# A nanobody against the ribonuclease P protein of Psychrobacter

The starting design was a 124-residue nanobody modelled against the protein component of Psychrobacter ribonuclease P. Nothing here was made or tested, and all structures and outcomes were computed.

Target: MTDYCYPKAKRLLKPAEFKPVFNQPLFKVHQTHFMAFAYDSDHLQARLGMAITKKKIPTAVARNTIKRIIREQFRHTHAQLPALDVVFILKKSTKALSNEQMRQEISDILSKVISKQRRATAADVKHKDK

Starting design: QVQLQESGGGLVQAGGSLKLSCTASGLSDDILYLGWFRQIARKKREFVASINLIIGFTNYLDSVKGRFIISRDDAKNTLYLQMNSLKPEDTAVYYCAAVDLEYAKNVNTGYQYWGQGTQVTVSS

This is the structural model for those sequences.
Amino acid sequence: MTDYCYPKAKRLLKPAEFKPVFNQPLFKVHQTHFMAFAYDSDHLQARLGMAITKKKIPTAVARNTIKRIIREQFRHTHAQLPALDVVFILKKSTKALSNEQMRQEISDILSKVISKQRRATAADVKHKDK
Amino acid sequence: QVQLQESGGGLVQAGGSLKLSCTASGLSDDILYLGWFRQIARKKREFVASINLIIGFTNYLDSVKGRFIISRDDAKNTLYLQMNSLKPEDTAVYYCAAVDLEYAKNVNTGYQYWGQGTQVTVSS
């Protein structure tokens, strides 16, 4: 149990924490309904931000369901995630999507975050070794 | 079709105030930033202020921070710039601008939509 204890993912809550992620993202990743902004804040662990607006998802129950799915996927992926701030937002309403379809988009976004950062890290290591 | 139209420019004495307006039409729900830029004669257009439409935070050029206030009225689709304690170096053509989620690269680059500009002249 203790050898595999998943550390609690940190969350971005204050506007000041979201500001650098939107102002100067390291990169963005897209799916059909979801996207994410990624930012290197020099923290030691990946952190999760969520901005699921009432304009796109009018009911609080639906917004909370979406947020729960994002948190679960983030938590399951956290050990593989780079130490970036990752902010999820909606490009359009998920009214027509099942929970499984939402999970798939969110999982695909997290996979893209991992792969984009691995490429960047590999380039930096080669530069430093010279 | 996105259209941005600035108004409220003019001549003002140093130390005075002026309020610019920008009416917008055709903006999609995917706009990330609304902002103000200015072009001082014979210089490149520079960022002045912006507002993030998702979280609502604002950004300012350091030289105008504390003197300029960006705001908006969602119901009227209007962006404002309240300019206080104006200085002769604030003399410029001021532009309203917007960028969506897909095109935004950072806070001050990649803006897609631009108004025609309004002249602000600050006399000593």
């Amino acid at each position: 149990m203790t050898d595999y204890c998943y550390p609690k993912a940190k969350r971005l809550l204050k506007p000041a924490e979201f500001k650098p992620v939107f102002n100067q993202p390291l990169f963005k990743v897209h799916q059909t309904h979801f996207m994410a902004f990624a930012y290197d804040s020099d923290h030691l662990q990946a952190r999760l931000g969520m901005a699921i607006t009432k304009k796109k998802i009018p009911t609080a129950v639906a917004r909370n369901t979406i947020k729960r799915i994002i948190r679960e996927q983030f938590r399951h992926t956290h050990a593989q995630l780079p130490a970036l701030d990752v902010v999820f937002i909606l490009k359009k309403s998920t009214k027509a999507l099942s929970n499984e379809q939402m999970r798939q988009e969110i999982s695909d976004i997290l996979s893209k975050v991992i792969s984009k950062q691995r490429r960047a890290t590999a380039a930096d290591v080669k530069h430093k070794d010279k | 079709q996105v259209q941005l139209q600035e108004s409220g420019g003019g001549l003002v004495q140093a130390g005075g105030s002026l309020k610019l307006s920008c009416t917008a039409s055709g903006l999609s729900d995917d706009i990330l930033y609304l902002g103000w830029f200015r072009q001082i004669a014979r210089k490149k257009r520079e960022f002045v202020a912006s507002i993030n439409l998702i979280i609502g935070f604002t950004n300012y050029l350091d030289s105008v921070k504390g003197r300029f206030i960006i705001s908006r009225d969602d119901a009227k689709n209007t962006l404002y710039l309240q300019m206080n304690s104006l200085k002769p170096e604030d003399t410029a053509v001021y532009y309203c601008a917007a960028v969506d989620l897909e095109y935004a690269k950072n806070v001050n680059t990649g803006y897609q939509y631009w108004g025609q500009g309004t002249q602000v002249t600050v006399s000593s």

Residues are numbered sequentially along each chain, without an antibody numbering scheme. The nanobody's CDR2 lay against a target helix bearing P15, F18, K19, F22 and N23. From CDR1, L32 and Y33 also met target F22, while D29 and D30 formed salt bridges with target K55 and K56. CDR3 reached the target's strands, placing L101 on M35, F37 and I89 and pairing E102 with K91. Each round was compared with the template, the best design up to that point.

Round 1. Upon swapping L to V at position 32 and I to V at position 55, the complex was predicted to form far less readily. Binder L32 had rested on target F22 and F37, and the shorter valine made no steady contact. V55 kept the isoleucine's contacts with target P15, F18 and F22, so position 32 was the likelier source of the loss. The template was unchanged.

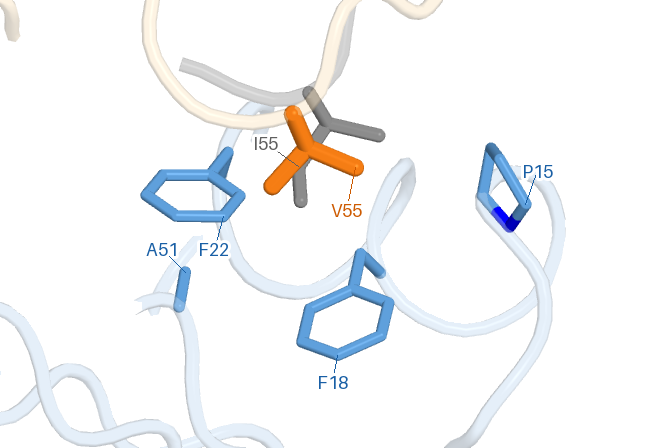
The I to V swap at position 55 near target P15, F18, F22 and A51, with the old side chain gray, the new one orange and target residues blue. Throughout, dashed lines are the polar contacts of just the one model drawn; a bond that most other predictions lack is treated as absent in the text.

Round 2. With G to P at position 56 and Y to N at position 103, the modelled binder held the target more firmly. Position 56 made no steady contact before or after, and position 103 only grazed target K28. Nearby, binder I54 gained target I89 and I55 gained A51, although D30 lost its salt bridge. Proline may have stiffened CDR2 in a useful shape, but neither swap could be credited alone. Both entered the template.

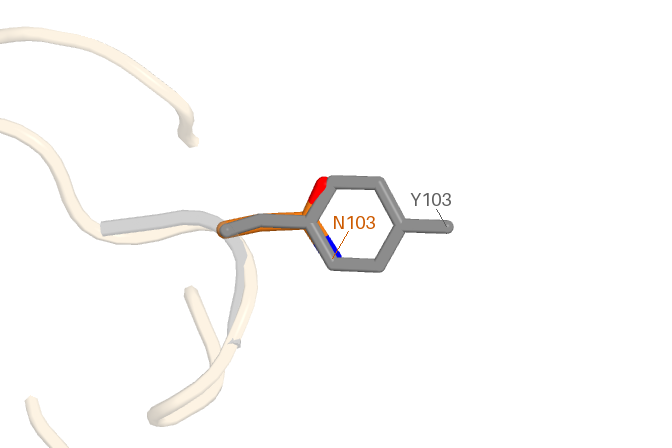
The Y to N swap at position 103, with no target residue close enough to be drawn.

Round 3. The computed estimate was that I to V at position 54 and N to R at position 106 left binding about unchanged. The smaller V54 gave up target I89 and only brushed F22, A51 and T53, while position 106 stayed at the fringe of target N23. Neither site appeared to bear much load. The swaps were not kept.

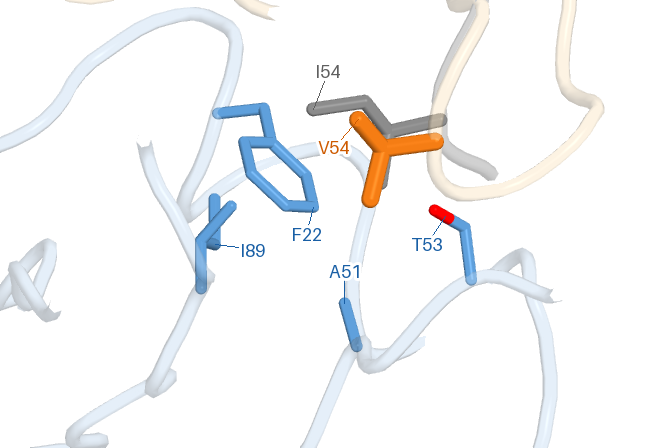
The I to V swap at position 54 near target F22, A51, T53 and I89.

Round 4. With Y to H at position 33 and L to F at position 101 in place, predicted binding fell. Binder Y33 had lain against target F22 and hydrogen-bonded to the F22 backbone and to N23, whereas the shorter histidine scarcely reached either. F101 lost target F37 but retained M35, I89 and K91. The missing tyrosine bonds were a plausible cause, and the template stood.

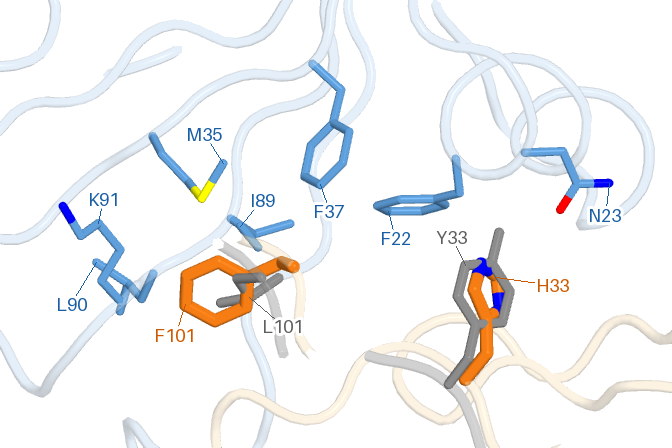
The L to F swap at 101 and Y to H at 33, with target F22, N23, M35, F37, I89 and K91.

Round 5. Upon swapping F to W at position 57 and N to E at position 59, the modelled complex formed far less readily. Binder F57 had covered target K19, F22 and N23, but the bulkier tryptophan touched only K19. E59 kept the hydrogen bond to N23 and added a salt bridge to K19, while binder T58 lost its backbone bond to that lysine. An exposed charge pair apparently could not make up for poorer packing. Both swaps were dropped.

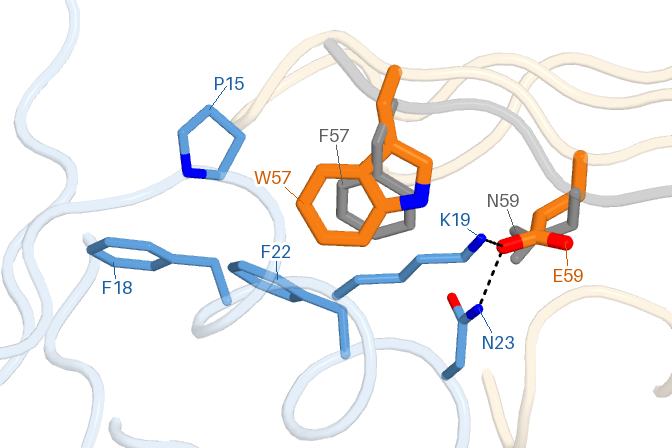
The F to W swap at 57 and N to E at 59, with target P15, F18, K19, F22 and N23.

Round 6. With F to L at position 57 and N to G at position 103, the binder was predicted to hold the target far less firmly. L57 settled on target P15 and K19, abandoning F22 and N23, and binder Y33 also slipped off F22. Position 103 remained marginal. Hydrophobicity alone seemed insufficient at 57, though glycine might also have loosened CDR3. The template stayed.

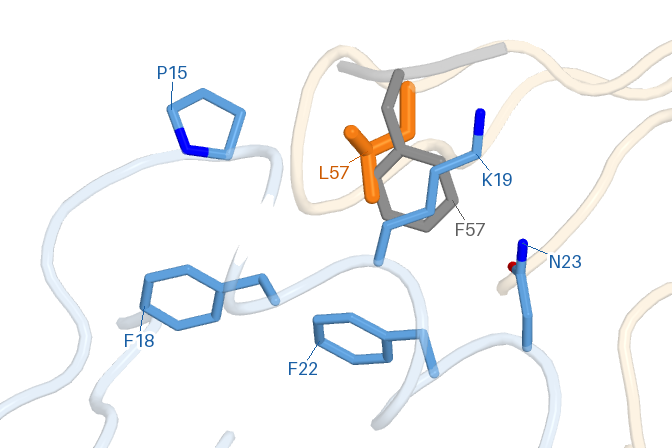
The F to L swap at position 57 near target P15, F18, K19, F22 and N23.

Round 7. The prediction was that L to M at position 101 and E to D at position 102 left binding about the same. Flexible M101 lost target F37 but still lay on M35, I89 and K91. D102 preserved the glutamate's bonds to target K28 and H30 and its salt bridge with K91. These conservative swaps seemed tolerated, but were not adopted.

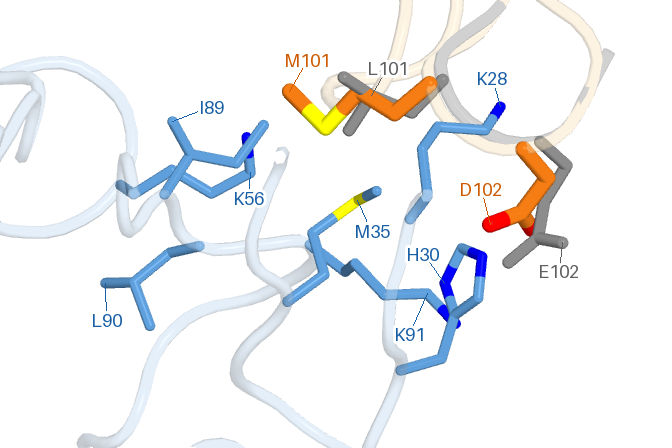
The L to M swap at 101 and E to D at 102, with target K28, H30, M35, I89 and K91.

Round 8. With I to V at position 55 and E to F at position 102 in place, computed binding stayed roughly level. V55 lost only target A51. F102 traded the glutamate's hydrogen bonds and salt bridge for packing against target H30 and K91, suggesting that the charge was dispensable. The tolerance of V55 also pointed back to position 32 as the problem in round 1. The template was retained.

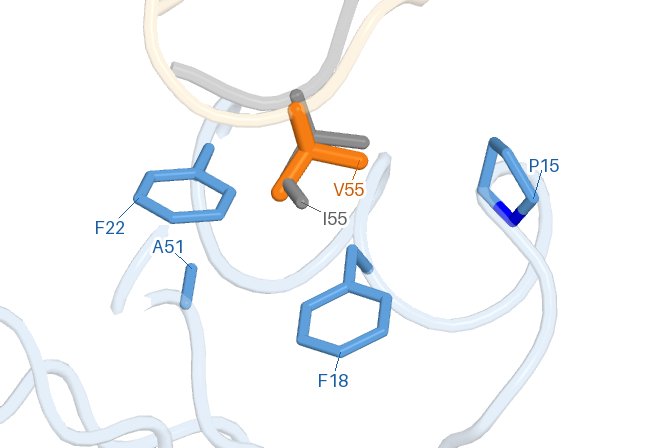
The I to V swap at position 55 near target P15, F18, F22 and A51.

Round 9. Upon swapping L to A at position 32 and L to P at position 101, the complex was expected to form far less readily. A32 was too short to reach target F22 or F37. P101 kept its backbone bond to target K28 and its packing on M35 and I89, but lost F37 and K91. Both leucines had thus left F37, probably exposing a hydrophobic patch. Neither swap was kept.

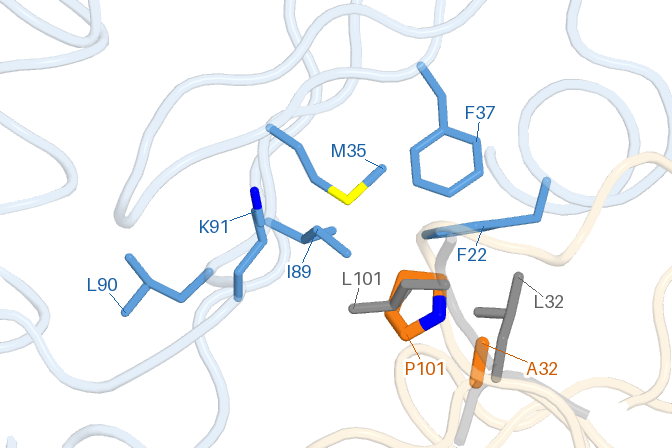
The L to P swap at 101 and L to A at 32, with target F22, M35, F37, I89 and K91.

Round 10. With F to Y at position 57 and V to Y at position 107, the modelled binder held the target about as firmly. Y57 preserved the ring's contacts with target K19, F22 and N23 and added a hydrogen bond to N23. Y107 met N23 as valine had, including the backbone-to-backbone bond. Keeping a six-membered ring at 57 seemed to matter more than adding a hydroxyl. The template did not change.

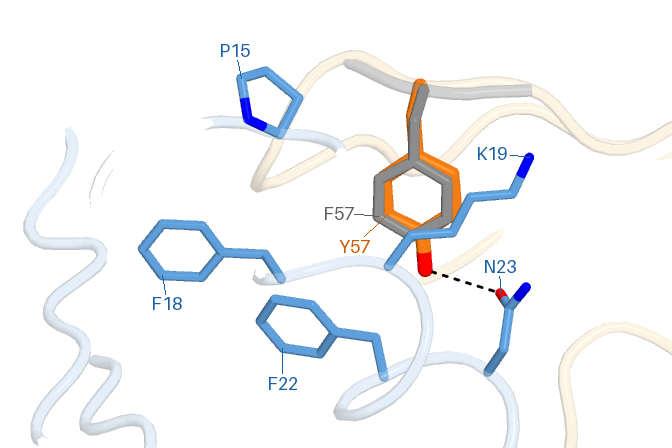
The F to Y swap at position 57 near target P15, F18, K19, F22 and N23.

Round 11. The computed result was that Y to L at position 33 and V to N at position 107 weakened binding. L33, with neither ring nor hydroxyl, lost all steady contact with target F22 and N23. N107 kept the valine's contacts with N23, so the tyrosine's removal was the likelier cause. Both swaps were discarded.

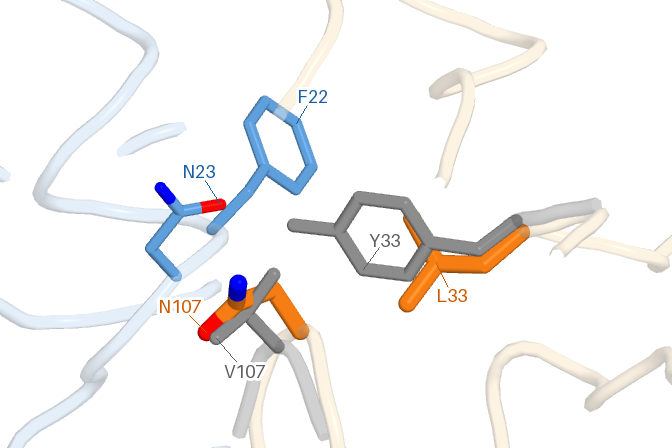
The V to N swap at 107 and Y to L at 33, with target F22 and N23.

Round 12. With D to N at position 30 and A to V at position 104 in place, predicted binding rose. Binder D30 had only skimmed target K56. N30, whose amide could donate as well as accept hydrogen bonds, bonded to K56 and to the backbone of target K91, and also lay against K91. V104 kept the backbone bond to target K28 and extended onto F37. Either swap may have helped, and both joined the template.

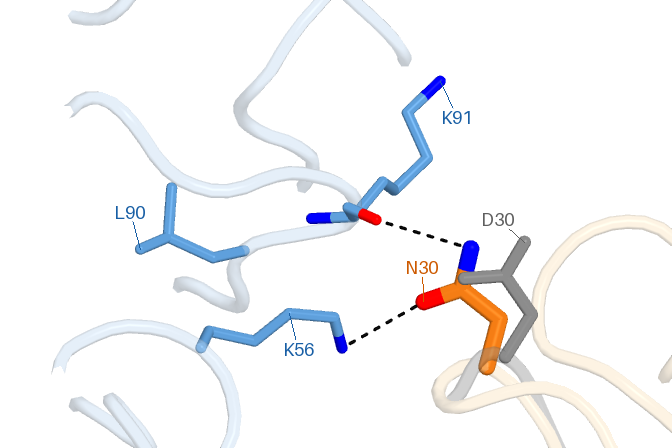
The D to N swap at position 30 near target K56, L90 and K91.

Round 13. Upon swapping N to F at position 30 and E to W at position 102, the modelled complex formed less readily. F30 still touched target K91 but could not reproduce the amide's hydrogen bonds. W102 exchanged the K91 salt bridge for packing on target H30 and K91 and a bond to H30. Since a ring at 102 had been tolerated in round 8, suspicion fell mainly on position 30. The template stood.

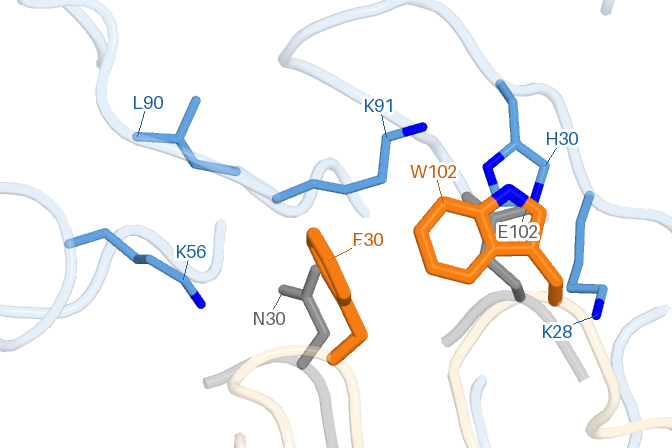
The E to W swap at 102 and N to F at 30, with target K28, H30, K56 and K91.

Round 14. With F to S at position 57 and N to D at position 103, the binder was predicted to hold the target far less firmly. Small, polar S57 left target K19 and F22 and touched only P15, while D103 stayed peripheral. Binder Y33 lost F22 and L32 lost F37, suggesting that the ring at 57 had helped seat CDR1 too. The swaps were dropped.

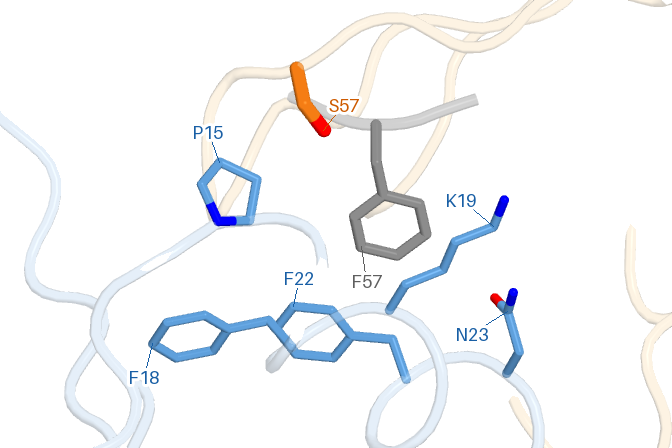
The F to S swap at position 57 near target P15, F18, K19, F22 and N23.

Round 15. The prediction was that L to E at position 32 and L to M at position 101 greatly weakened binding. E32 still touched target F37 but lost F22, as did binder Y33. M101 again lost F37, a change tolerated in round 7. The likelier fault was a charge placed beside the target's aromatic rings. The template was unchanged.

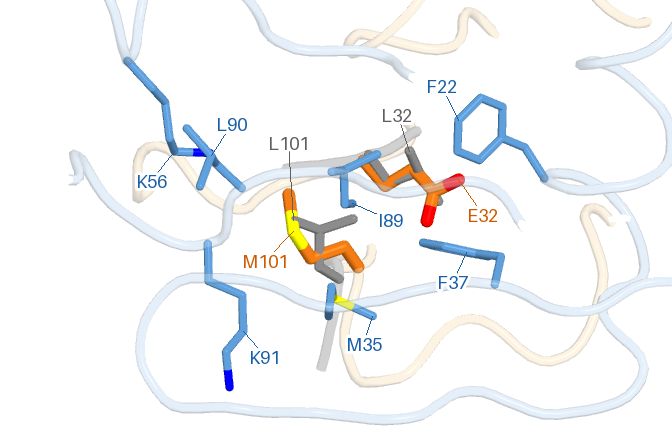
The L to M swap at 101 and L to E at 32, with target F22, M35, F37, I89 and K91.

Round 16. With Y to I at position 33 and N to Y at position 106 in place, computed binding fell sharply. I33 made no steady contact where tyrosine had engaged target F22 and N23. Position 106 moved from the edge of target N23, Q24 and P25 to the edge of K28, and binder V107 lost its backbone bond to N23. Both swaps may have unseated the binder from the helix, and neither was kept.

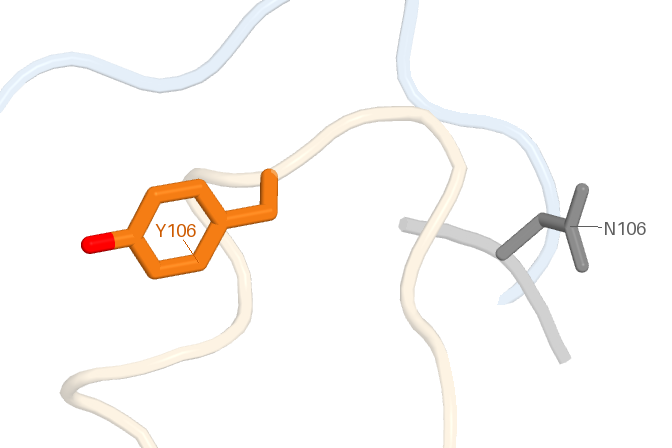
The N to Y swap at position 106, with the old binder laid onto the new pose and no target residue close enough to be drawn.

The best design was the template from round 12, carrying N30, P56, N103 and V104. It was predicted to bind far better than the start, and its interface was modelled with confidence.

Final design: QVQLQESGGGLVQAGGSLKLSCTASGLSDNILYLGWFRQIARKKREFVASINLIIPFTNYLDSVKGRFIISRDDAKNTLYLQMNSLKPEDTAVYYCAAVDLENVKNVNTGYQYWGQGTQVTVSS

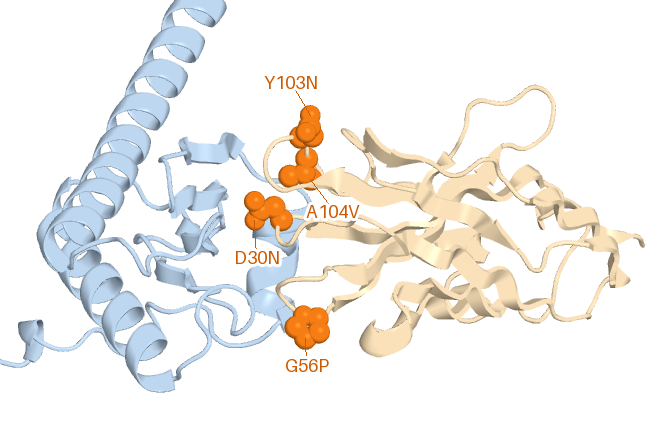
The final complex, with the target pale blue, the binder pale orange and side chains that differ from the start as orange spheres.

Swaps always came in pairs, so preferences at single positions were inferred. The predictions favored a binder that enclosed target F22 with leucine at 32, tyrosine at 33 and phenylalanine or tyrosine at 57, supported by isoleucine or valine at 55. On the target's strands they favored leucine or methionine at 101, with backbone bonds from CDR3 to K28. Asparagine at 30, bonding to target K56 and K91, was favored together with valine at 104 on target F37, as was proline at 56 together with asparagine at 103. Binder positions 102 and 107 appeared more permissive. The changes to avoid were shortening or charging position 32, replacing the tyrosine at 33, putting tryptophan or a non-aromatic residue at 57, and giving up the hydrogen bonds at 30.